This site on a TldD/PmbA family protein from Caulobacter mixes acidic and basic side chains with aromatic and aliphatic ones. An antibody Fv that covers it has to compensate the charges it takes out of water while also fitting the nonpolar surfaces among them.

Target sequence: MTKEEIDKLLDEMAAEAAAKGDDDLRPGLIYLNDRLYGTEIRTETISAVRGQRYRGIRVFVARGYDTRVITRKETAGLEVGAFEDLTPLD

Starting Fv: VH: QVQLVQSGAEVKKPGASVKVSCKASGYNFTVFDIHWVRQAPGQGLEWMGYIYPKSGETKYAQNFQDRVTMTRDTSISTAYMELSRLRSDDTAVYYCARAKSPEAFAKRFAYWGQGTTVTVSS VL: DIVMSQSPSSLSASVGDRVTITCKSSQSLLSDYTNENDLAWYQQKPGKSPKLLIYWASTRASGVPDRFSGSGSGTDFTLTISSLQPEDFATYYCQQYYDLNTFGQGTKLEIK

Predicted structure:
């Protein structure tokens, strides 16, 4: 996935969740490919508690794996921290 | 509790294909990779690849790239590994495995299937 | 592409002995993300699935006796069994999970 494809997917997931009134469908976690990390996608490191975030969404860097985005519901059993709303693109 | 239960032993002739199944239970199947690892008699562990059930994303070890296909059926929480053009040196125990940590990319395999013996002989 | 090399390939030891098994990687396994080494150790007995012993190079998995310890960082790692028990005769594997997965070739620990 490119940065543009990731942003489109995040926005579509958030829009679907809002349209259905279902917070479980919101973006919950990004598994970010390491080739994109720090180059195309710049994450925010706010604190040890919040971890790394892109547009408010928790990021795990994934070496050798393609970028993935999963819903809040799908993070069940993962230690991702508190969910935050998706920050709009400028 | 996490369980991975594999299909039974197979005996195949050279040139055939084998498809091994791995049925998962006790967790959200769709968002954890299923990895496949084999072990020839008297040999070490050899990582073959993984499938990510939600998307069907696969990556294969280089020496299996042209002969292995990993698939899944999310409706029955089952992963599959198919190895084609079998040779006698494909005789091995085939395992499926999943990582322990909720951090899906921490690929320290804490959960293993019981193994499936595949014997390739004339 | 990360190659894992174990040493020795086999060793013989007696109950009560201290043994050391080494593992070397072709590149550093220290994660920039976690500040941990992405290195695990497994025990495998004949006819059984591998059992996770150690992860992050030095953290024991749940239920693993404290006679098993791991050490090392970067490219050089060691598994130590401080006092061998009869149930410890098995084959031991290191594994990197820094970039995809690679196992070492194994170390067979035999009774003397």
């Amino acid at each position: 996935m490119t940065k543009e494809e990731i942003d489109k997917l995040l926005d579509e997931m958030a829009a679907e969740a809002a349209a259905k009134g279902d917070d479980d469908l919101r973006p919950g976690l990004i598994y970010l490919n390491d080739r994109l990390y720090g180059t195309e996608i710049r994450t925010e490191t706010i604190s040890a508690v919040r971890g790394q975030r892109y547009r408010g969404i928790r990021v795990f860097v994934a070496r050798g794996y393609d970028t993935r985005v999963i819903t809040r519901k799908e993070t069940a059993g993962l230690e991702v921290g508190a969910f935050e709303d998706l920050t709009p693109l400028d | 509790q996490v369980q991975l239960v594999q299909s039974g032993a197979e005996v195949k002739k050279p040139g055939a294909s084998v498809k091994v199944s791995c049925k998962a239970s006790g967790y959200n199947f769709t968002v954890f990779d299923i990895h496949w690892v084999r072990q020839a008699p008297g040999q070490g562990l050899e990582w073959m690849g993984y499938i990510y059930p939600k998307s069907g994303e696969t990556k294969y070890a280089q020496n299996f790239q042209d002969r292995v296909t990993m698939t899944r059926d999310t409706s029955i929480s089952t992963a599959y590994m198919e190895l084609s053009r079998l040779r006698s040196d494909d005789t091995a125990v085939y395992y499926c495995a999943r990582a322990k940590s909720p951090e899906a990319f921490a690929k320290r395999f804490a959960y293993w299937g019981q193994g499936t013996t595949v014997t390739v002989s004339s | 592409d990360i190659v894992m090399s174990q040493s020795p390939s086999s060793l013989s030891a007696s109950v009560g002995d201290r043994v050391t098994i080494t593992c070397k990687s072709s590149q550093s396994l220290l994660s920039d993300y976690t500040n941990e080494n992405d290195l695990a150790w497994y025990q495998q007995k004949p006819g059984k699935s591998p059992k996770l012993l150690i992860y992050w190079a030095s953290t024991r998995a749940s239920g693993v006796p404290d006679r098993f310890s791991g050490s090392g960082s970067g490219t050089d790692f060691t598994l130590t069994i401080s006092s061998l028990q009869p149930e410890d005769f098995a084959t031991y594997y290191c594994q990197q999970y820094y970039d995809l997965n690679t196992f070492g070739q194994g170390t067979k620990l035999e009774i003397k």

Binder residues carry the prefix H: or L: for the heavy or light chain, and target residues carry none. Numbering is sequential along each chain and follows no antibody scheme. Every structure and effect described here is computed, not measured.

In step 1, once H:P102L+H:F105P+L:S31N is made, the binder is predicted to grip the target about as tightly as the starting design does. The leucine keeps the contact with L78 and adds a backbone hydrogen bond to Y31. However, H:P105 gives up the phenyl ring's packing against Y31, A62, Y65 and R68, L:N31 loses a marginal contact with R63, and H:L102's gain may simply be offset. The starting sequence remains the working design.

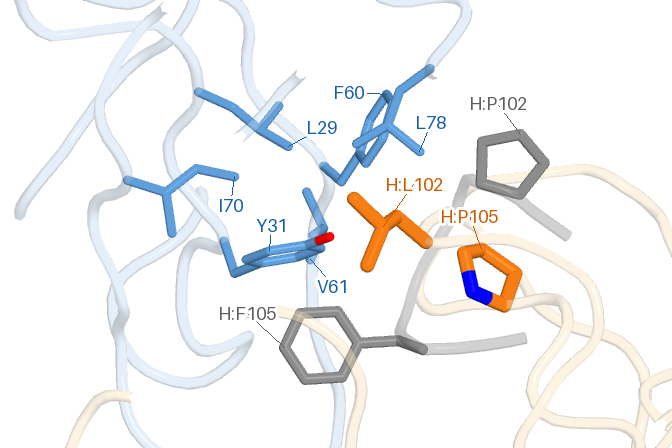
H:P102L+H:F105P near L29, Y31, F60, V61, I70 and L78, with the old binder laid onto the new pose, old side chains in gray, new ones in orange and target residues in blue. The close-ups each come from a single predicted structure, whose polar contacts are dashed; only those that persist from model to model count as bonds in the text.

With the L:L30Y variant of step 2, the modelled binder holds the target as before. Neither side chain makes a steady target contact, which probably explains the indifference. A backbone hydrogen bond appears elsewhere, between H:P102 and Y31, but the mutation is not kept.

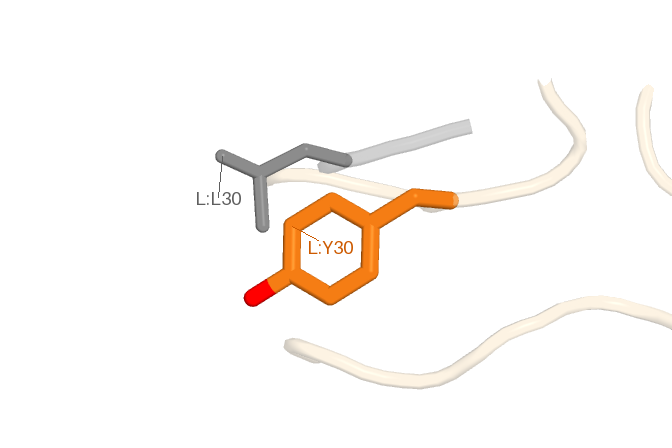
L:L30Y, with no target residue near enough to draw.

As long as step 3's L:D32E+L:D99N is included, the binder is expected to outbind the working design. Both aspartates only graze R63. The longer L:E32 forms a salt bridge with that arginine, and the neutral L:N99 packs against it. Closer engagement of R63 is a plausible cause, although neither mutation is tested alone. Both are carried forward.

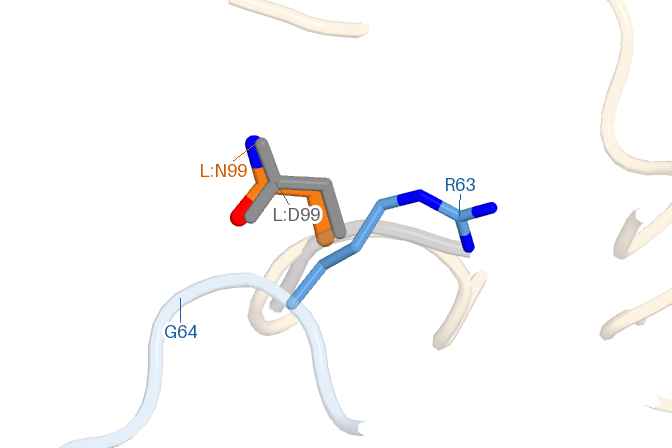
L:D99N beside R63 and G64.

Once H:A104S is made in step 4, the predicted grip is about as tight as that of the working design. The alanine lightly touches Y31 and A62, and the serine finds no steady partner for its hydroxyl. Little is lost or gained, and alanine stays.

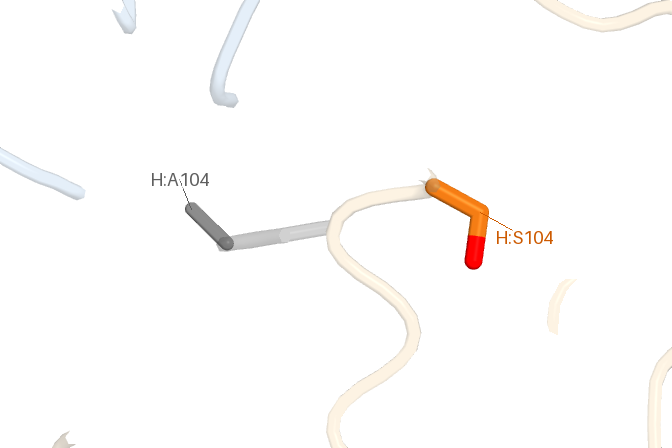
H:A104S, with the old binder overlaid on the new pose and no target residue close enough to show.

The H:P102I+H:A104M variant of step 5 is computed to bind as before. Isoleucine reproduces the proline's packing on L78 and its backbone hydrogen bond to Y31. Methionine reaches further than alanine and lies against Y31, Y65 and R68. The contacts do not explain why this extra packing brings no benefit, and neither mutation is retained.

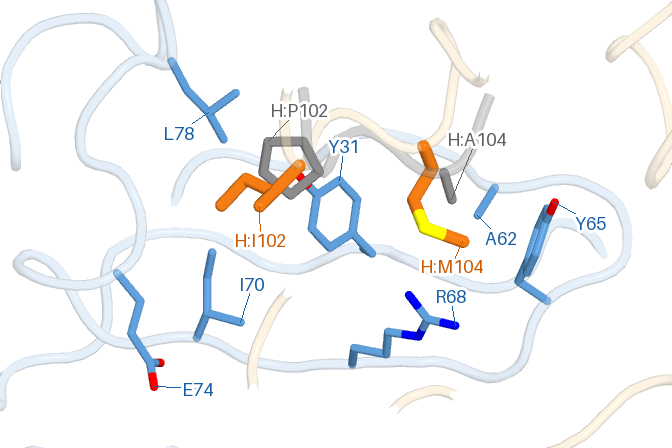
H:P102I+H:A104M among Y31, A62, Y65, R68, I70, E74 and L78.

With H:V31I+H:F105W+L:L100N included in step 6, the binder is predicted to underperform the working design. H:I31 adds I70 to its contact with E74, but H:W105 only brushes V61 and A62, whereas the phenylalanine packs on F60 and V61. L:N100 loses the leucine's hold on G64 and Y65, and H:K59 loses both of those residues and its salt bridge to D66. Release of this target loop may account for the decline. The set is dropped.

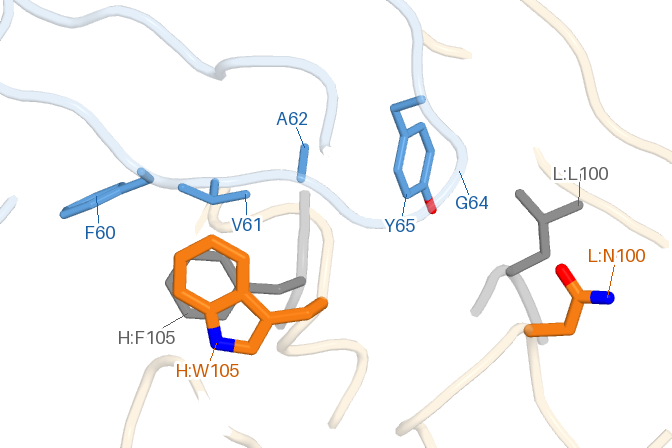
H:F105W+L:L100N with F60, V61, A62, G64 and Y65.

Once H:E103W is made in step 7, the binder is expected to grip more tightly than the working design does. The glutamate packs on F60 and makes a backbone hydrogen bond to Y31, while the tryptophan only skims F60 and L78, so the contacts do not explain the gain. An indole may suit these nonpolar surroundings better than a carboxylate, which is costly to take out of water. H:W103 joins the working design.

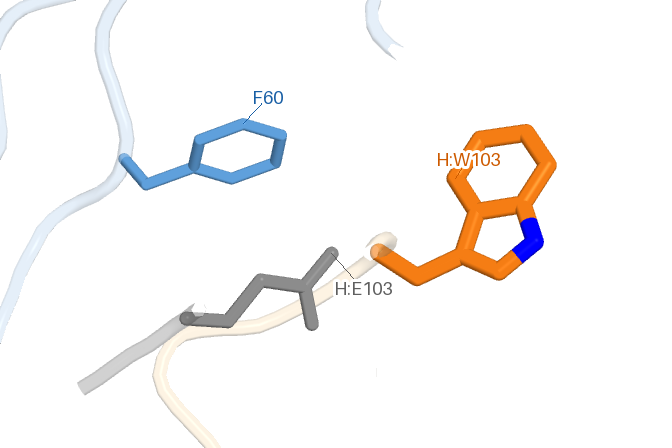
H:E103W next to F60, with the old binder superimposed on the new pose.

In step 8, the H:Y50L+L:Y98H variant is predicted to bind far more loosely. In the working design, H:Y50 rests on Y65, and L:Y98 both packs against R63 and hydrogen-bonds to it. The variant cannot be placed reliably on the target, so its contacts are unknown. At least one of these tyrosines seems important, and both are kept.

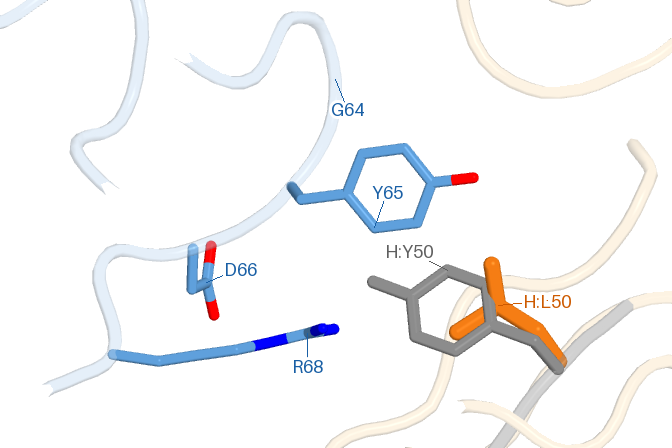
H:Y50L near G64, Y65, D66 and R68.

As long as it carries H:W103E+L:E32D, the step 9 binder is expected to fall short of the working design. Both mutations restore starting residues. L:E32 touches R63 only lightly in the current model, as does the aspartate. H:E103 replaces the tryptophan's light contacts with F60 and L78 by a position near the like-charged E79, which suggests repulsion. Neither reversion is kept.

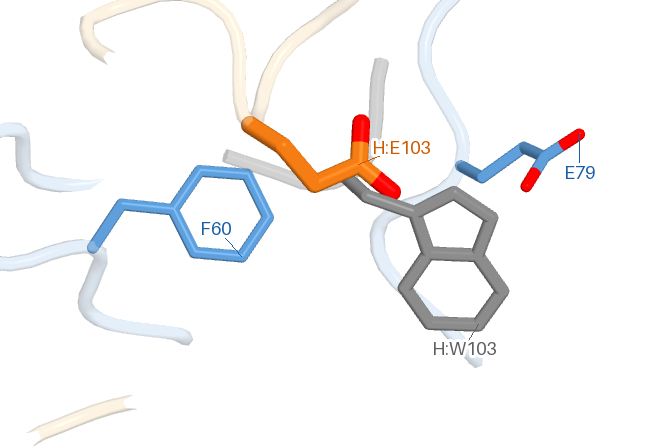
H:W103E with F60 and E79.

Once H:V31I+H:S101G+H:F105P is made in step 10, the computed grip is tighter than that of the working design. H:I31 packs on I70 and E74, as the valine now does, and neither H:S101 nor H:G101 has a steady contact. The proline gives up the phenylalanine's packing on Y31 and A62, while H:H35 newly meets Y65. Glycine and proline may reshape CDR-H3 favorably, but no single mutation can be credited. All three are carried forward.

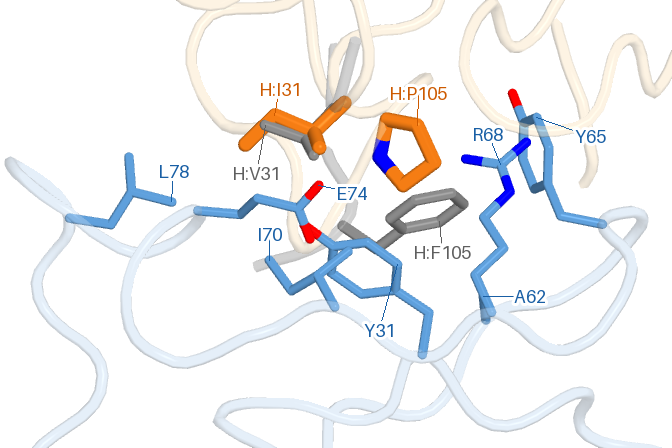
H:V31I+H:F105P among Y31, A62, Y65, R68, I70, E74 and L78.

The H:Y52W+H:A104M variant of step 11 leaves predicted binding about where it stands. The larger ring keeps the tyrosine's contact with R68 and extends to I70, and H:M104 makes a backbone hydrogen bond to Y31, which the alanine only grazes. H:H35 loses Y65, perhaps cancelling these additions. The working design is unchanged.

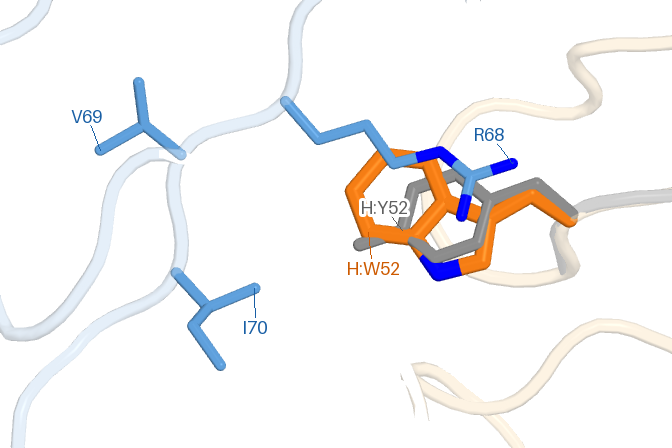
H:Y52W beside R68, V69 and I70.

With H:W103E+L:N99D included in step 12, the modelled binder underperforms the working design. L:D99 packs on R63 as the asparagine does. The tryptophan now lies against both Y31 and F60, and the glutamate keeps only F60. H:H35 also leaves Y65, and H:K59 loses its packing and hydrogen bond at G64. Reduced aromatic contact probably contributes, and the pair is set aside.

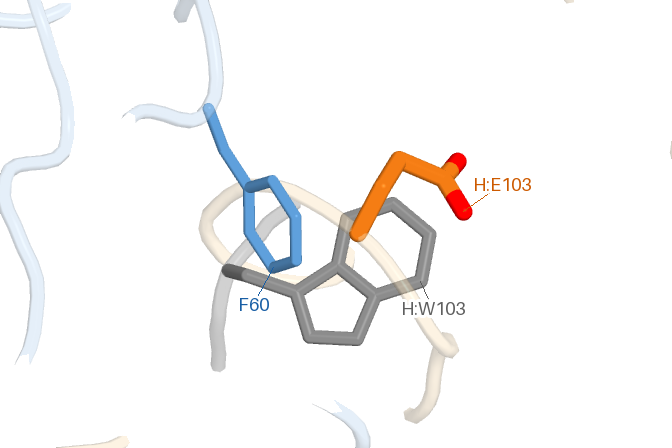
H:W103E beside F60, with the old binder laid onto the new pose.

Once H:D33P+H:E57N is made in step 13, the binder is predicted to grip far more loosely than the working design does. Both original carboxylates form salt bridges with R68, and H:E57 also hydrogen-bonds to the backbone of D66. No reliable binding geometry emerges for the variant. Removing both charged partners of R68 is a likely cause, though proline could also distort CDR-H1. Both acids stay.

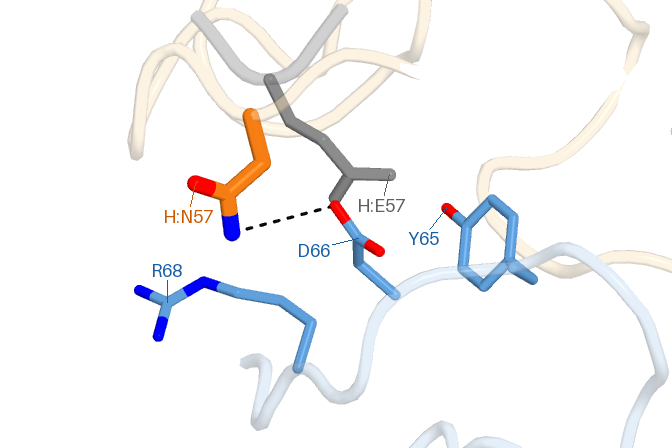
H:E57N near Y65, D66 and R68.

In step 14, the H:P102I+H:W103E+H:K107R variant is computed to bind more loosely. H:I102 keeps L78 and adds L29 and a backbone hydrogen bond to Y31. H:R107, unlike the idle lysine, packs on Y65 and bonds to the R63 backbone, and H:D33 gains a hydrogen bond to Y65. Against this, H:E103 loses Y31, H:H35 and L:L100 lose Y65, and H:K59 loses its bond to G64. The losses apparently dominate, and the set is discarded.

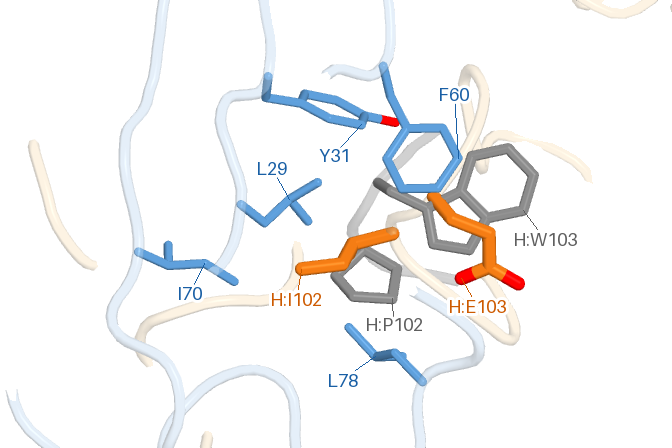
H:W103E+H:P102I with L29, Y31, F60, I70 and L78.

As long as step 15's H:E57K+L:N99Y is included, the binder is expected to trail the working design. The lysine turns a like-charge approach to D66 into a salt bridge, but forfeits the glutamate's bridge to R68 and its bond to the D66 backbone. L:Y99 keeps R63 and adds G64, while H:K54 and H:K59 lose their bonds to the backbones of V69 and G64. The original polar network may be worth more than the new ion pair, although the tyrosine could share responsibility. Neither is kept.

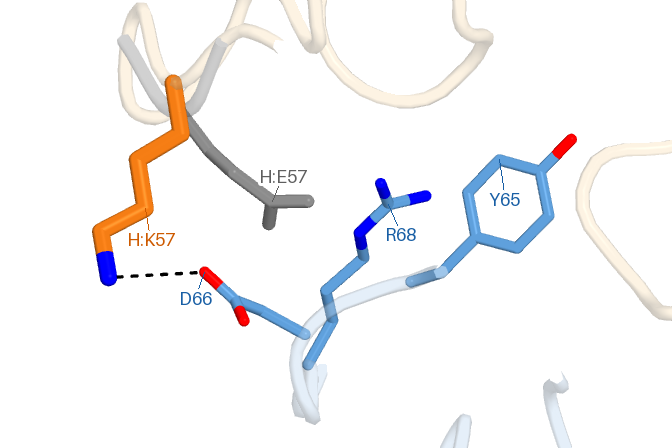
H:E57K near Y65, D66 and R68.

Once H:W103E is made alone in step 16, the predicted grip is looser than that of the working design. The glutamate packs on Y31 and makes a backbone hydrogen bond to it, but lacks the tryptophan's contact with F60, and H:H35 leaves Y65. This isolated reversion suggests that the same mutation contributes to the declines in steps 9, 12 and 14. Tryptophan stays.

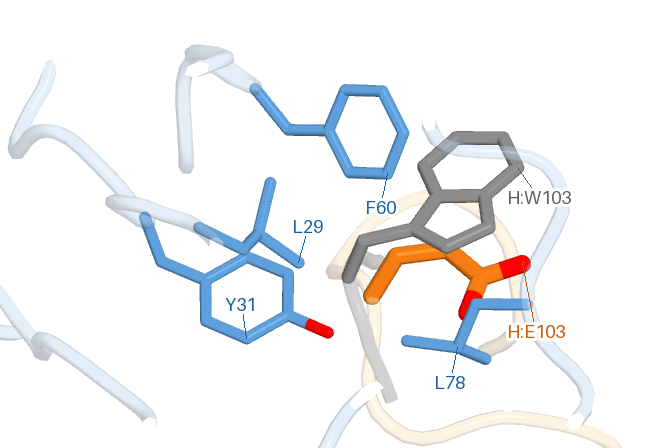
H:W103E among L29, Y31, F60 and L78.

The H:I31L+L:Y98S+L:N99Y variant of step 17 is predicted to bind far more loosely. H:I31 originally covers I70 and E74, and L:Y98 and L:N99 both lie against R63; the variant's placement is too uncertain to assign contacts. Replacement of L:Y98 is shared with the large decline in step 8, which implicates that ring without isolating it. The set is not adopted.

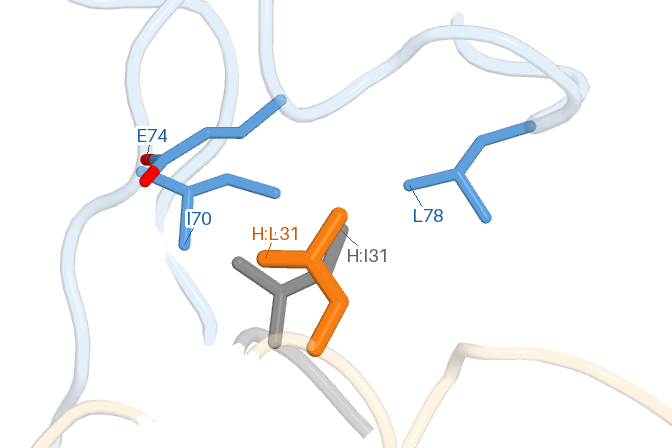
H:I31L beside I70, E74 and L78.

The best design overall is the one reached in step 10, which carries H:V31I+H:S101G+H:E103W+H:F105P+L:D32E+L:D99N. It is predicted to bind far better than the starting Fv, with moderate confidence in the modelled interface.

Final Fv: VH: QVQLVQSGAEVKKPGASVKVSCKASGYNFTIFDIHWVRQAPGQGLEWMGYIYPKSGETKYAQNFQDRVTMTRDTSISTAYMELSRLRSDDTAVYYCARAKGPWAPAKRFAYWGQGTTVTVSS VL: DIVMSQSPSSLSASVGDRVTITCKSSQSLLSEYTNENDLAWYQQKPGKSPKLLIYWASTRASGVPDRFSGSGSGTDFTLTISSLQPEDFATYYCQQYYNLNTFGQGTKLEIK

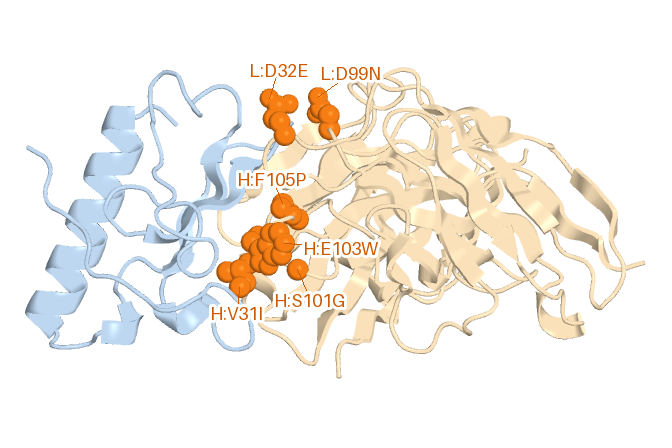
The whole final complex, with the target in pale blue, the binder in pale orange and the side chains that differ from the start as orange spheres.

The predictions favor a binder that pairs the target's charges and covers its aromatic residues with nonpolar side chains. The clearest preference is for tryptophan over glutamate at H:103, beside Y31 and F60. The favored polar arrangement has acids at H:33 and H:57 for R68, lysines at H:54 and H:59 for E74 and D66, and glutamate, tyrosine and asparagine at L:32, L:98 and L:99 around R63. H:Y50, H:H35 and L:L100 surround Y65, while H:I31 and H:P102 supply aliphatic contact with I70 and L78. Most of these assignments, like the glycine and proline at H:101 and H:105, rest on combined mutations or on modelled contacts alone.

The predictions disfavor an acid at H:103, along with combinations that remove the acidic partners of R68, replace the tyrosines at H:50 and L:98, or put asparagine at L:100. Larger side chains at H:52, H:102 and H:104 bring no computed advantage in the combinations tried, so preserving the charge pairs and aromatic packing appears more valuable than adding bulk.